The starting design is a 63-residue minibinder whose two helices lie against an MPN domain-containing protein from Pasteurellaceae.

Target: MNTQHNQSTWQEKLQKATALLEEILRENPVVYRSNKEIIFNTSDSAIKFCSAKIGFSEREEFLVIFLDNKHCLIKAEIMFQGSINTTSVYPREIIKRGLQLNAAAAILSHNHPSGDVTPSQSDQLITQKIKQACELVDIRIIDHIVVAPNDHYSFLEQSDM

Starting design: QDRLREIFEEIRRLAAEIEEELDELARSGEISSEDYKLARSFYRFLARFAFRFIRYLDRRRNQ

Computed backbone of the complex, before any changes:
Amino acid sequence: MNTQHNQSTWQEKLQKATALLEEILRENPVVYRSNKEIIFNTSDSAIKFCSAKIGFSEREEFLVIFLDNKHCLIKAEIMFQGSINTTSVYPREIIKRGLQLNAAAAILSHNHPSGDVTPSQSDQLITQKIKQACELVDIRIIDHIVVAPNDHYSFLEQSDM
Amino acid sequence: QDRLREIFEEIRRLAAEIEEELDELARSGEISSEDYKLARSFYRFLARFAFRFIRYLDRRRNQ
């Protein structure tokens, strides 16, 4: 029995709905902050956004959410794809983009298609490298959220930042 | 603005479509109960956010 249509359709619709929400939050920071449900002022909201954006991806993707000084969304971008390590994730590209956007802060996220959200040693090393590099240019890395279809790991919640 | 309302209505429509498809997959046993619960939490979060924002816009218009 062929179920290909059903598998990809709901995931694509979820990604589309998340992209529409991102557009609204980017264009309407006053309304976003007035609606007491500010998406990035709690770990739970950030985790749900990251999970919706990349949690069901069949490949590893590295998402960066750029924020202003009030933690309102400026832009969320999937910046790297493939194995997450020092040869595939480039702090200089995150810095360049953050400066172009006048970001004050950022949240990092990537997914584990395996379903195991335990950070690897490579995940820990790249997180610290990005955090240290971004601090030099006054971009605060708030959290790194690892997501899978049914699980997540927040470096901030686990005191690993 | 009317554009913002249109975008939130589209998010609501997508969430309803996702719910219908996931419910069908769950009835057929093509998705595990864990994956169903996780996916459901995501589209319900999106739908709730969109609903609250539409209500906020409606209150502004009535003022």

Binder helix 1 runs along the target helix bearing Trp10, Leu20 and Ile24, with salt bridges to the target's Lys13, Lys16 and Glu23. Helix 2 spans the target from Pro149 to Val31. All structures and binding changes here are computed, not measured in the lab. Each round modifies the best design so far, called the template.

## Round 1: E30S

Binder Glu30 lies in the loop, without lasting target contact. Relative to the template, E30S leaves the predicted association essentially unaltered. Serine makes no lasting contact either, which probably explains the tie.

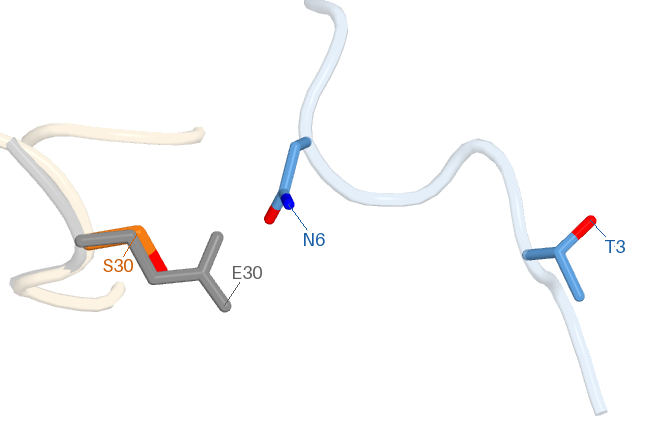
E30S near target Thr3 and Asn6, with the old side chain gray, the new one orange and target residues blue. The close-ups each come from a single predicted structure, whose polar contacts are dashed; a bond that most other predictions lack is treated as absent in the text.

## Round 2: E17K

Binder Glu17, in helix 1, forms a salt bridge with target Lys13. Against the template, E17K is predicted to bind worse. No reliable pose emerges, plausibly because like charges now face each other.

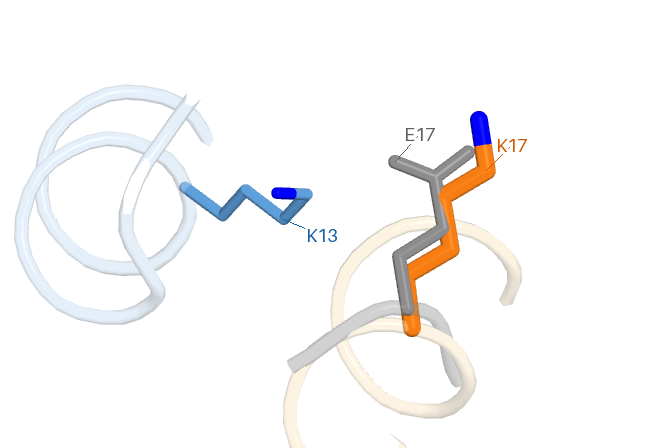
E17K beside target Lys13.

## Round 3: L14K, I31A

Binder Leu14 rests against target Lys13, Lys16 and Ala17, while loop residue Ile31 has no steady partner. Together, L14K and I31A seem unfavorable to modelled binding. The placement becomes uncertain. A lysine between target lysines is the likelier culprit, though neither substitution is tested alone.

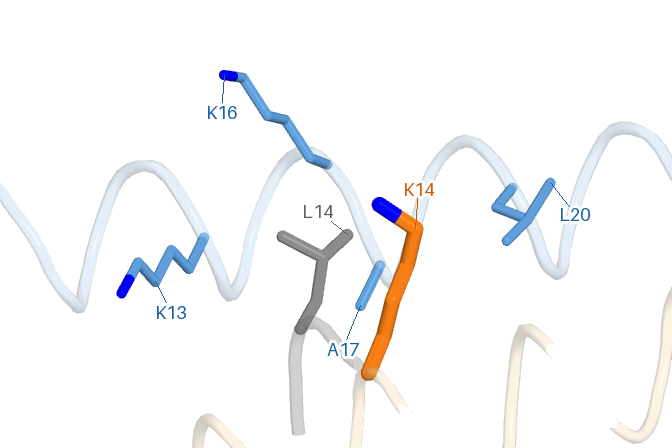
L14K with target Lys13, Lys16, Ala17 and Leu20.

## Round 4: I18T

Binder Ile18, in helix 1, nestles among target Trp10, Lys13 and Leu14. The binder bearing I18T underperforms the template in prediction. It finds no dependable pose, suggesting that threonine is too small or polar for this greasy patch.

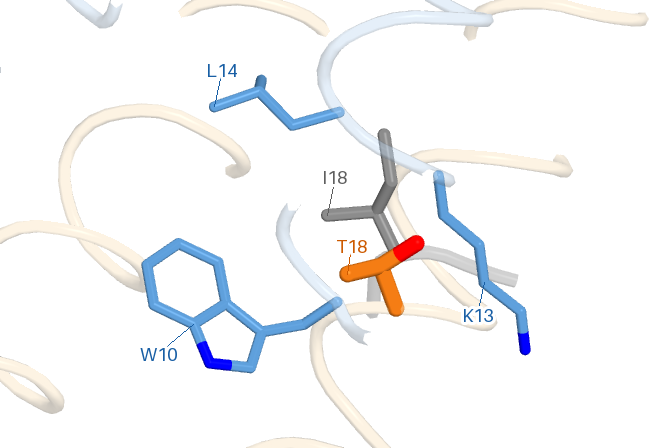
I18T with target Trp10, Lys13 and Leu14.

## Round 5: F8Y

Binder Phe8, in helix 1, touches target Ile24. F8Y weakens the predicted association. The pose is uncertain; the added hydroxyl may be poorly accommodated in nonpolar surroundings.

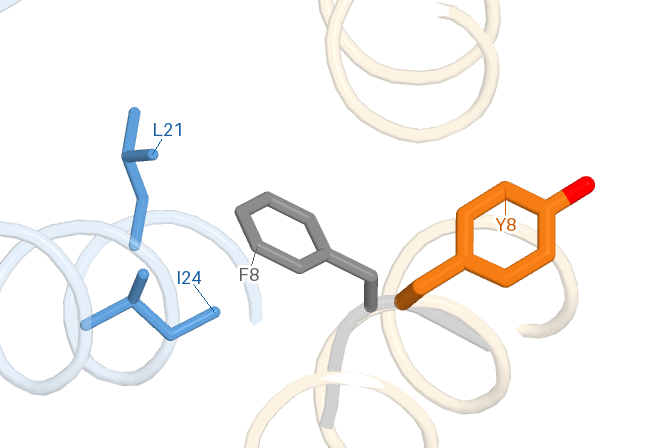
F8Y, overlaid on the earlier design's pose, near target Leu21 and Ile24.

## Round 6: I18L, I31V, R52V

These substitutions alter binder Ile18 beside target Trp10, Ile31 in the loop, and Arg52, which pairs with target Glu37 from helix 2. The computed result is worse than the template. Without a trustworthy pose, the effects of reshaping position 18, trimming the loop residue and removing the salt bridge cannot be separated.

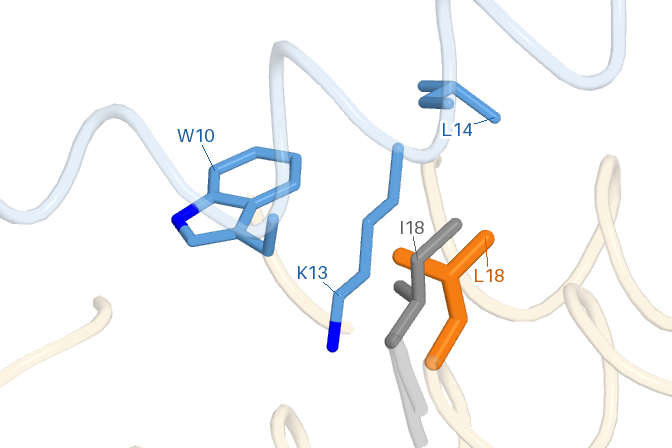
I18L with target Trp10, Lys13 and Leu14.

## Round 7: I18A, R52M

The binder again gives up Ile18, next to target Trp10, and Arg52, opposite target Glu37. The pair appears unfavorable to predicted binding. No convincing pose results. Alanine could leave a hollow beside the tryptophan, though the lost charge may also matter.

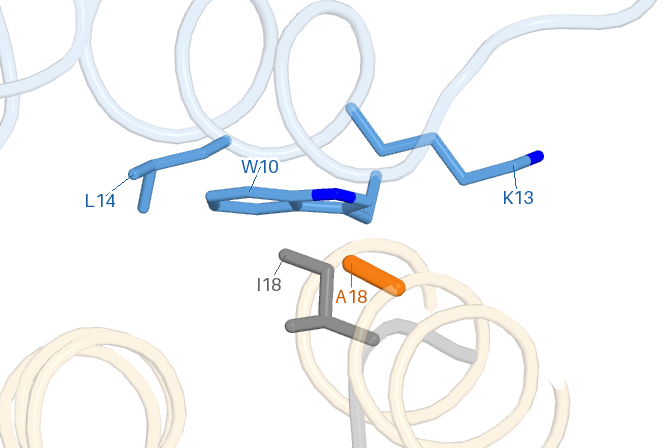
I18A with target Trp10, Lys13 and Leu14.

## Round 8: D35T

Binder Asp35, early in helix 2, only grazes target Asn150. The binder bearing D35T is predicted to outperform the template. Threonine brushes target Phe56, Pro149 and Asn150. Such light contacts explain little, but a neutral, partly nonpolar residue may suit this edge. D35T is carried forward.

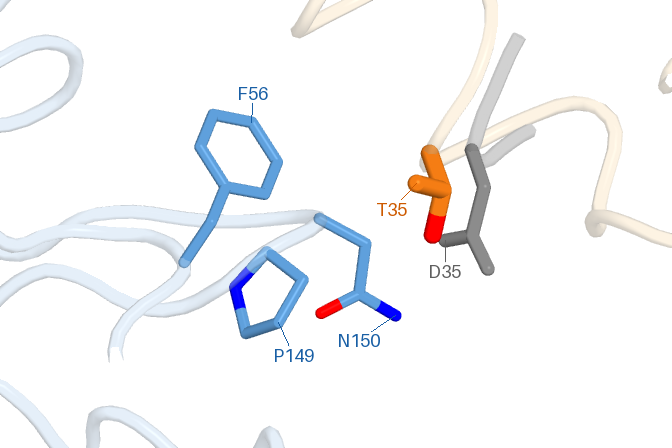
D35T with target Phe56, Pro149 and Asn150.

## Round 9: F42A, Y56A

In helix 2, binder Phe42 contacts target Leu14, Lys48, Ser51 and Phe56, and Tyr56 hydrogen-bonds to target Ser34. Together, F42A and Y56A greatly strengthen the predicted association.

Ala42 meets target Leu14 and Ala52, and Ala56 meets target Asn35. Binder Thr35, Phe45 and Leu46 now lean on target Pro149, Phe49 and Thr18, respectively, although some other contacts lapse. Removing bulk may let the helix seat better, but neither substitution earns the credit alone. Both enter the template.

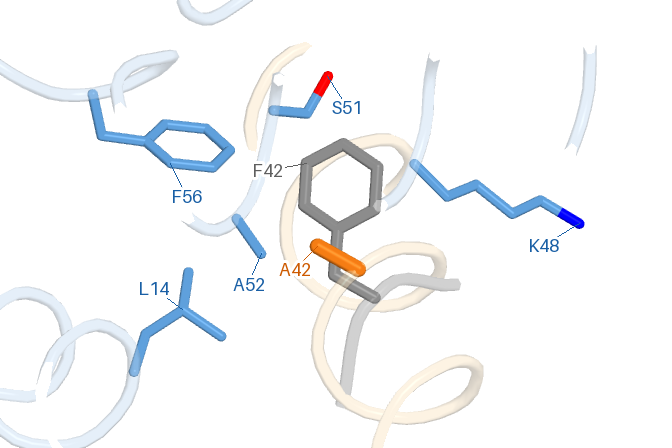
F42A with target Leu14, Lys48, Ser51, Ala52 and Phe56.

## Round 10: I18V

Binder Ile18 still contacts target Trp10, Lys13 and Leu14. Compared with the template, I18V gives worse modelled binding. Valine keeps the same neighbors but, one carbon shorter, presumably fills the space less well.

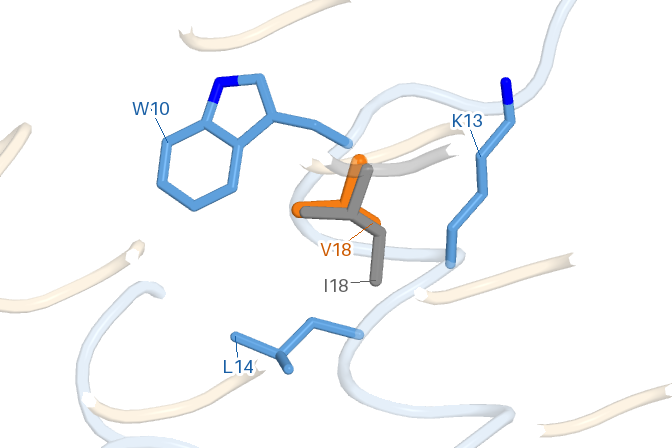
I18V with target Trp10, Lys13 and Leu14.

## Round 11: I11V, F49H

Binder Ile11, in helix 1, touches target Leu20 and Leu21; Phe49, in helix 2, touches target Leu21, Leu25, Tyr32 and Ile39. The pair seems inconsequential for predicted binding. Val11 retains target Leu20, while His49 retains Leu21 and hydrogen-bonds to target Glu37, perhaps offsetting the lost nonpolar contact. Neither is kept this round.

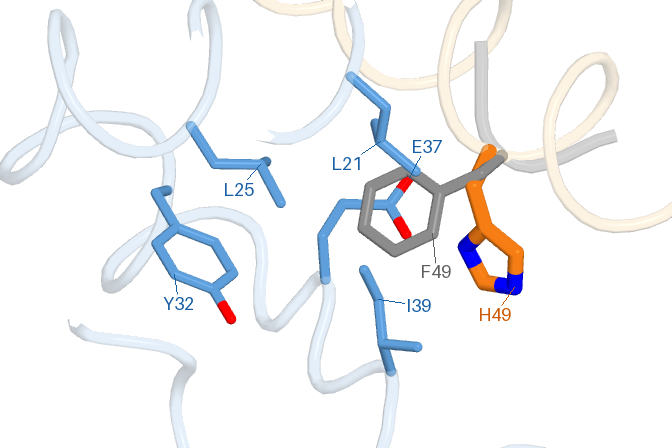
F49H with target Leu21, Leu25, Tyr32, Glu37 and Ile39.

## Round 12: Y43M

Binder Tyr43, in helix 2, just reaches target Leu14. The binder bearing Y43M performs like the template in prediction. Methionine is equally peripheral, so the ring probably contributes little. The template stands.

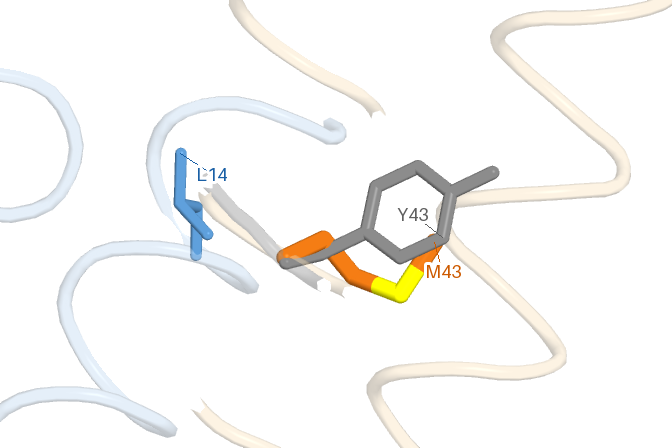
Y43M near target Leu14.

## Round 13: R52A

Binder Arg52 forms a salt bridge with target Glu37. R52A does not appreciably alter the predicted association, and is not adopted. Alanine hardly reaches the glutamate, so the bridge looks dispensable here. This points toward Ile18 in rounds 6 and 7, although those used an earlier template.

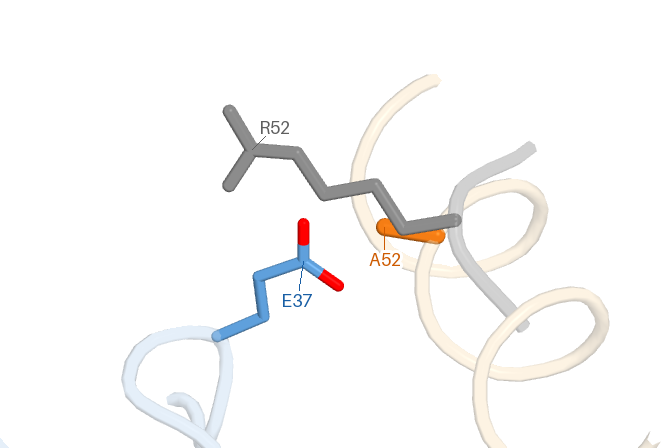
R52A near target Glu37.

## Round 14: I18W, L46F, F49Y

Binder Ile18 adjoins target Trp10, Leu46 sits against target Ala17 and Thr18, and Phe49 lies by target Leu21 and Leu25. With all three enlarged, computed binding is far worse. No credible pose remains. Crowding is likely, but cannot be pinned on one position.

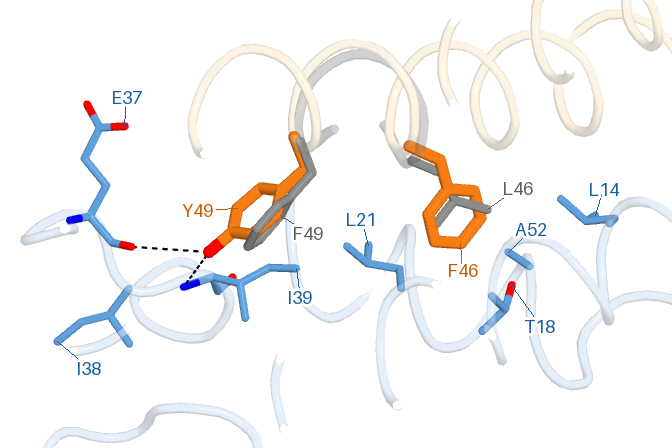
L46F and F49Y with target Leu14, Thr18, Leu21, Glu37 and Ile39.

## Round 15: A39G, R60M

In helix 2, binder Ala39 contacts target Trp10 and Phe56, and Arg60 contacts target Val31. The substitutions appear strongly unfavorable to predicted binding. Met60 still reaches Val31, whereas Gly39 only skims the aromatic rings. Losing that methyl group, along with glycine's tendency to loosen helices, is a plausible but untested cause.

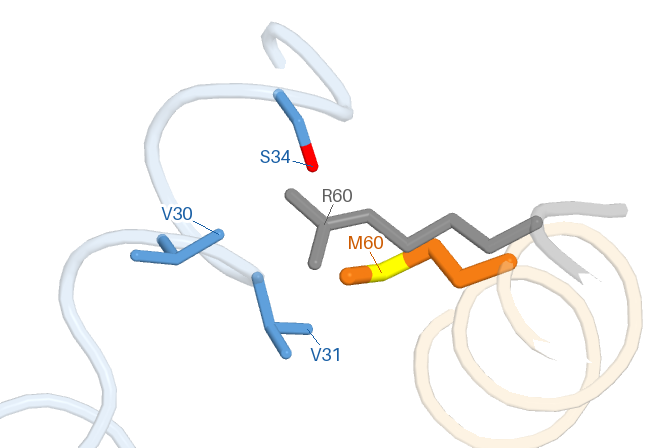
R60M with target Val30, Val31 and Ser34.

## Round 16: E30K, S41M, A42K

Binder Glu30 has no steady contact, Ser41 grazes target Lys48, and Ala42 fits against target Leu14 and Ala52. The triple variant is predicted to fall far short of the template.

Lys30 stays unengaged, Met41 brushes the target around Pro149, and Lys42 exchanges target Ala52 for Phe56. Binder Glu34, Thr35 and Leu38 lose contacts with target residues 149–151. A long, charged residue at 42 may push the helix aside, though the other substitutions could contribute.

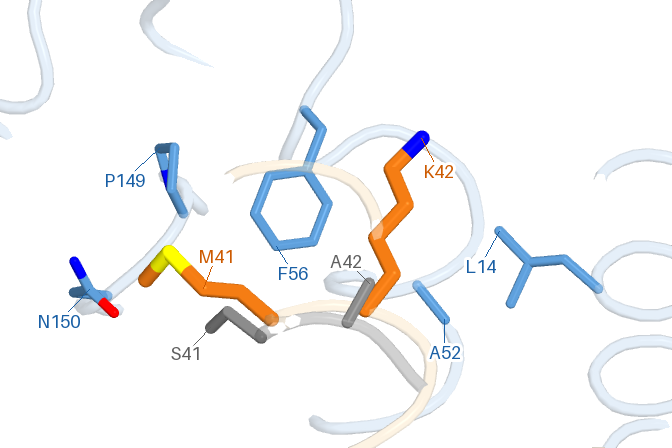
A42K and S41M, with the old binder overlaid on the new pose, near target Leu14, Ala52, Phe56, Pro149 and Asn150.

## Round 17: L4Y, L38Q, A42N

Binder Leu4, in helix 1, starts out against target Ile24 and Asn28. Leu38 contacts target Asn150 and Asp151, and Ala42 contacts target Leu14 and Ala52. The combination weakens the predicted association.

Tyr4 hydrogen-bonds to target Glu27 and Asn28, Gln38 and Asn42 to target Ser51, and Gln38 also to the target backbone at Ala148 and Asp151. These bonds may not repay the cost of stripping water from polar groups.

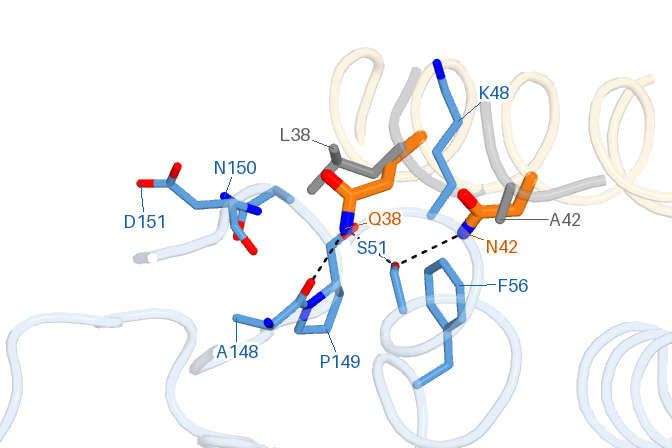
L38Q and A42N with target Ser51, Ala148, Asn150 and Asp151.

## Round 18: L38H, L46W

Binder Leu38 lies against target Asn150 and Asp151, and Leu46 against target Ala17 and Thr18. Modelled binding is much worse than the template's. His38 shifts toward target Pro149, while Trp46 adds target Leu14 and a hydrogen bond to Thr18. Binder Ala42 and Phe49 lose target Leu14 and Leu25, respectively. The bulky indole may disturb the seating, though histidine could share the blame.

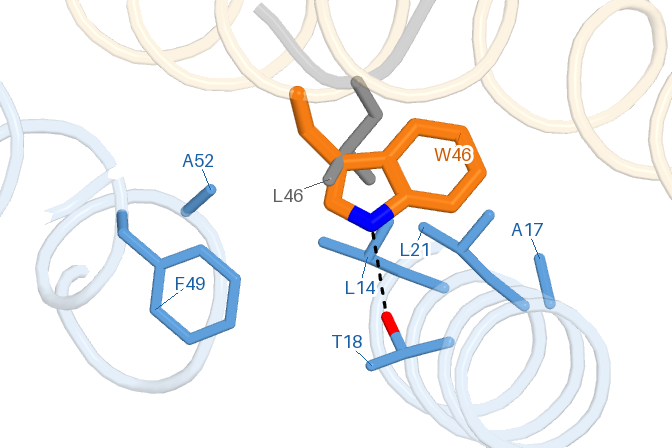
L46W with target Leu14, Ala17, Thr18 and Leu21.

## Round 19: L38I, L46V, F49H

Binder Leu38 adjoins target Asn150 and Asp151, Leu46 adjoins target Ala17 and Thr18, and Phe49 occupies the patch around target Leu21. Together, the substitutions seem favorable to predicted binding.

Ile38 keeps the same partners, Val46 adds target Leu21, and His49 again hydrogen-bonds to target Glu37. Binder Ala50 and Ile54 gain target Leu21 and Ile24, respectively, while Ile11 loses Leu21. Smaller residues may draw helix 2 closer, but no substitution is isolated. All three are kept.

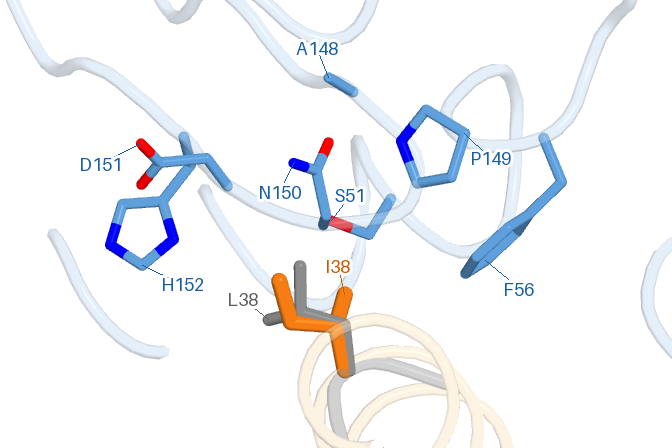
L38I with target Ser51, Phe56, Pro149, Asn150 and Asp151.

## What this target wants

The best design carries D35T, L38I, F42A, L46V, F49H and Y56A. It has a confidently modelled interface and is predicted to bind far better than the start.

Final design: QDRLREIFEEIRRLAAEIEEELDELARSGEISSETYKIARSAYRFVARHAFRFIRALDRRRNQ

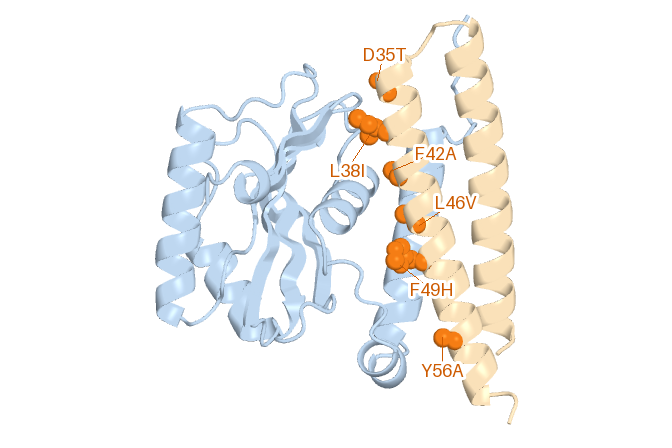
The final complex, with the target pale blue, the binder pale orange and side chains that differ from the start as orange spheres.

On binder helix 1, the predictions favor Ile18 beside target Trp10, an acidic residue at 17 facing target Lys13, and phenylalanine over tyrosine at 8. Binder Ile7, Ile11 and Leu14 supply nonpolar contact along the same target helix.

On helix 2, they favor threonine at 35 and, on evidence from combined substitutions, compact residues: alanine at 39, 42 and 56, isoleucine at 38, and valine at 46. Histidine at 49 can reach target Glu37, while binder Phe45 and Phe53 retain broad contact. Positions 30, 43 and 52 tolerate the single substitutions tried.

The predictions argue against replacing binder Ile18 or placing lysines opposite the target's own. More tentatively, they disfavor glycine at 39, large or polar residues at 42, and aromatics at 46. Overall, they favor a close fit over added bulk or extra hydrogen bonds.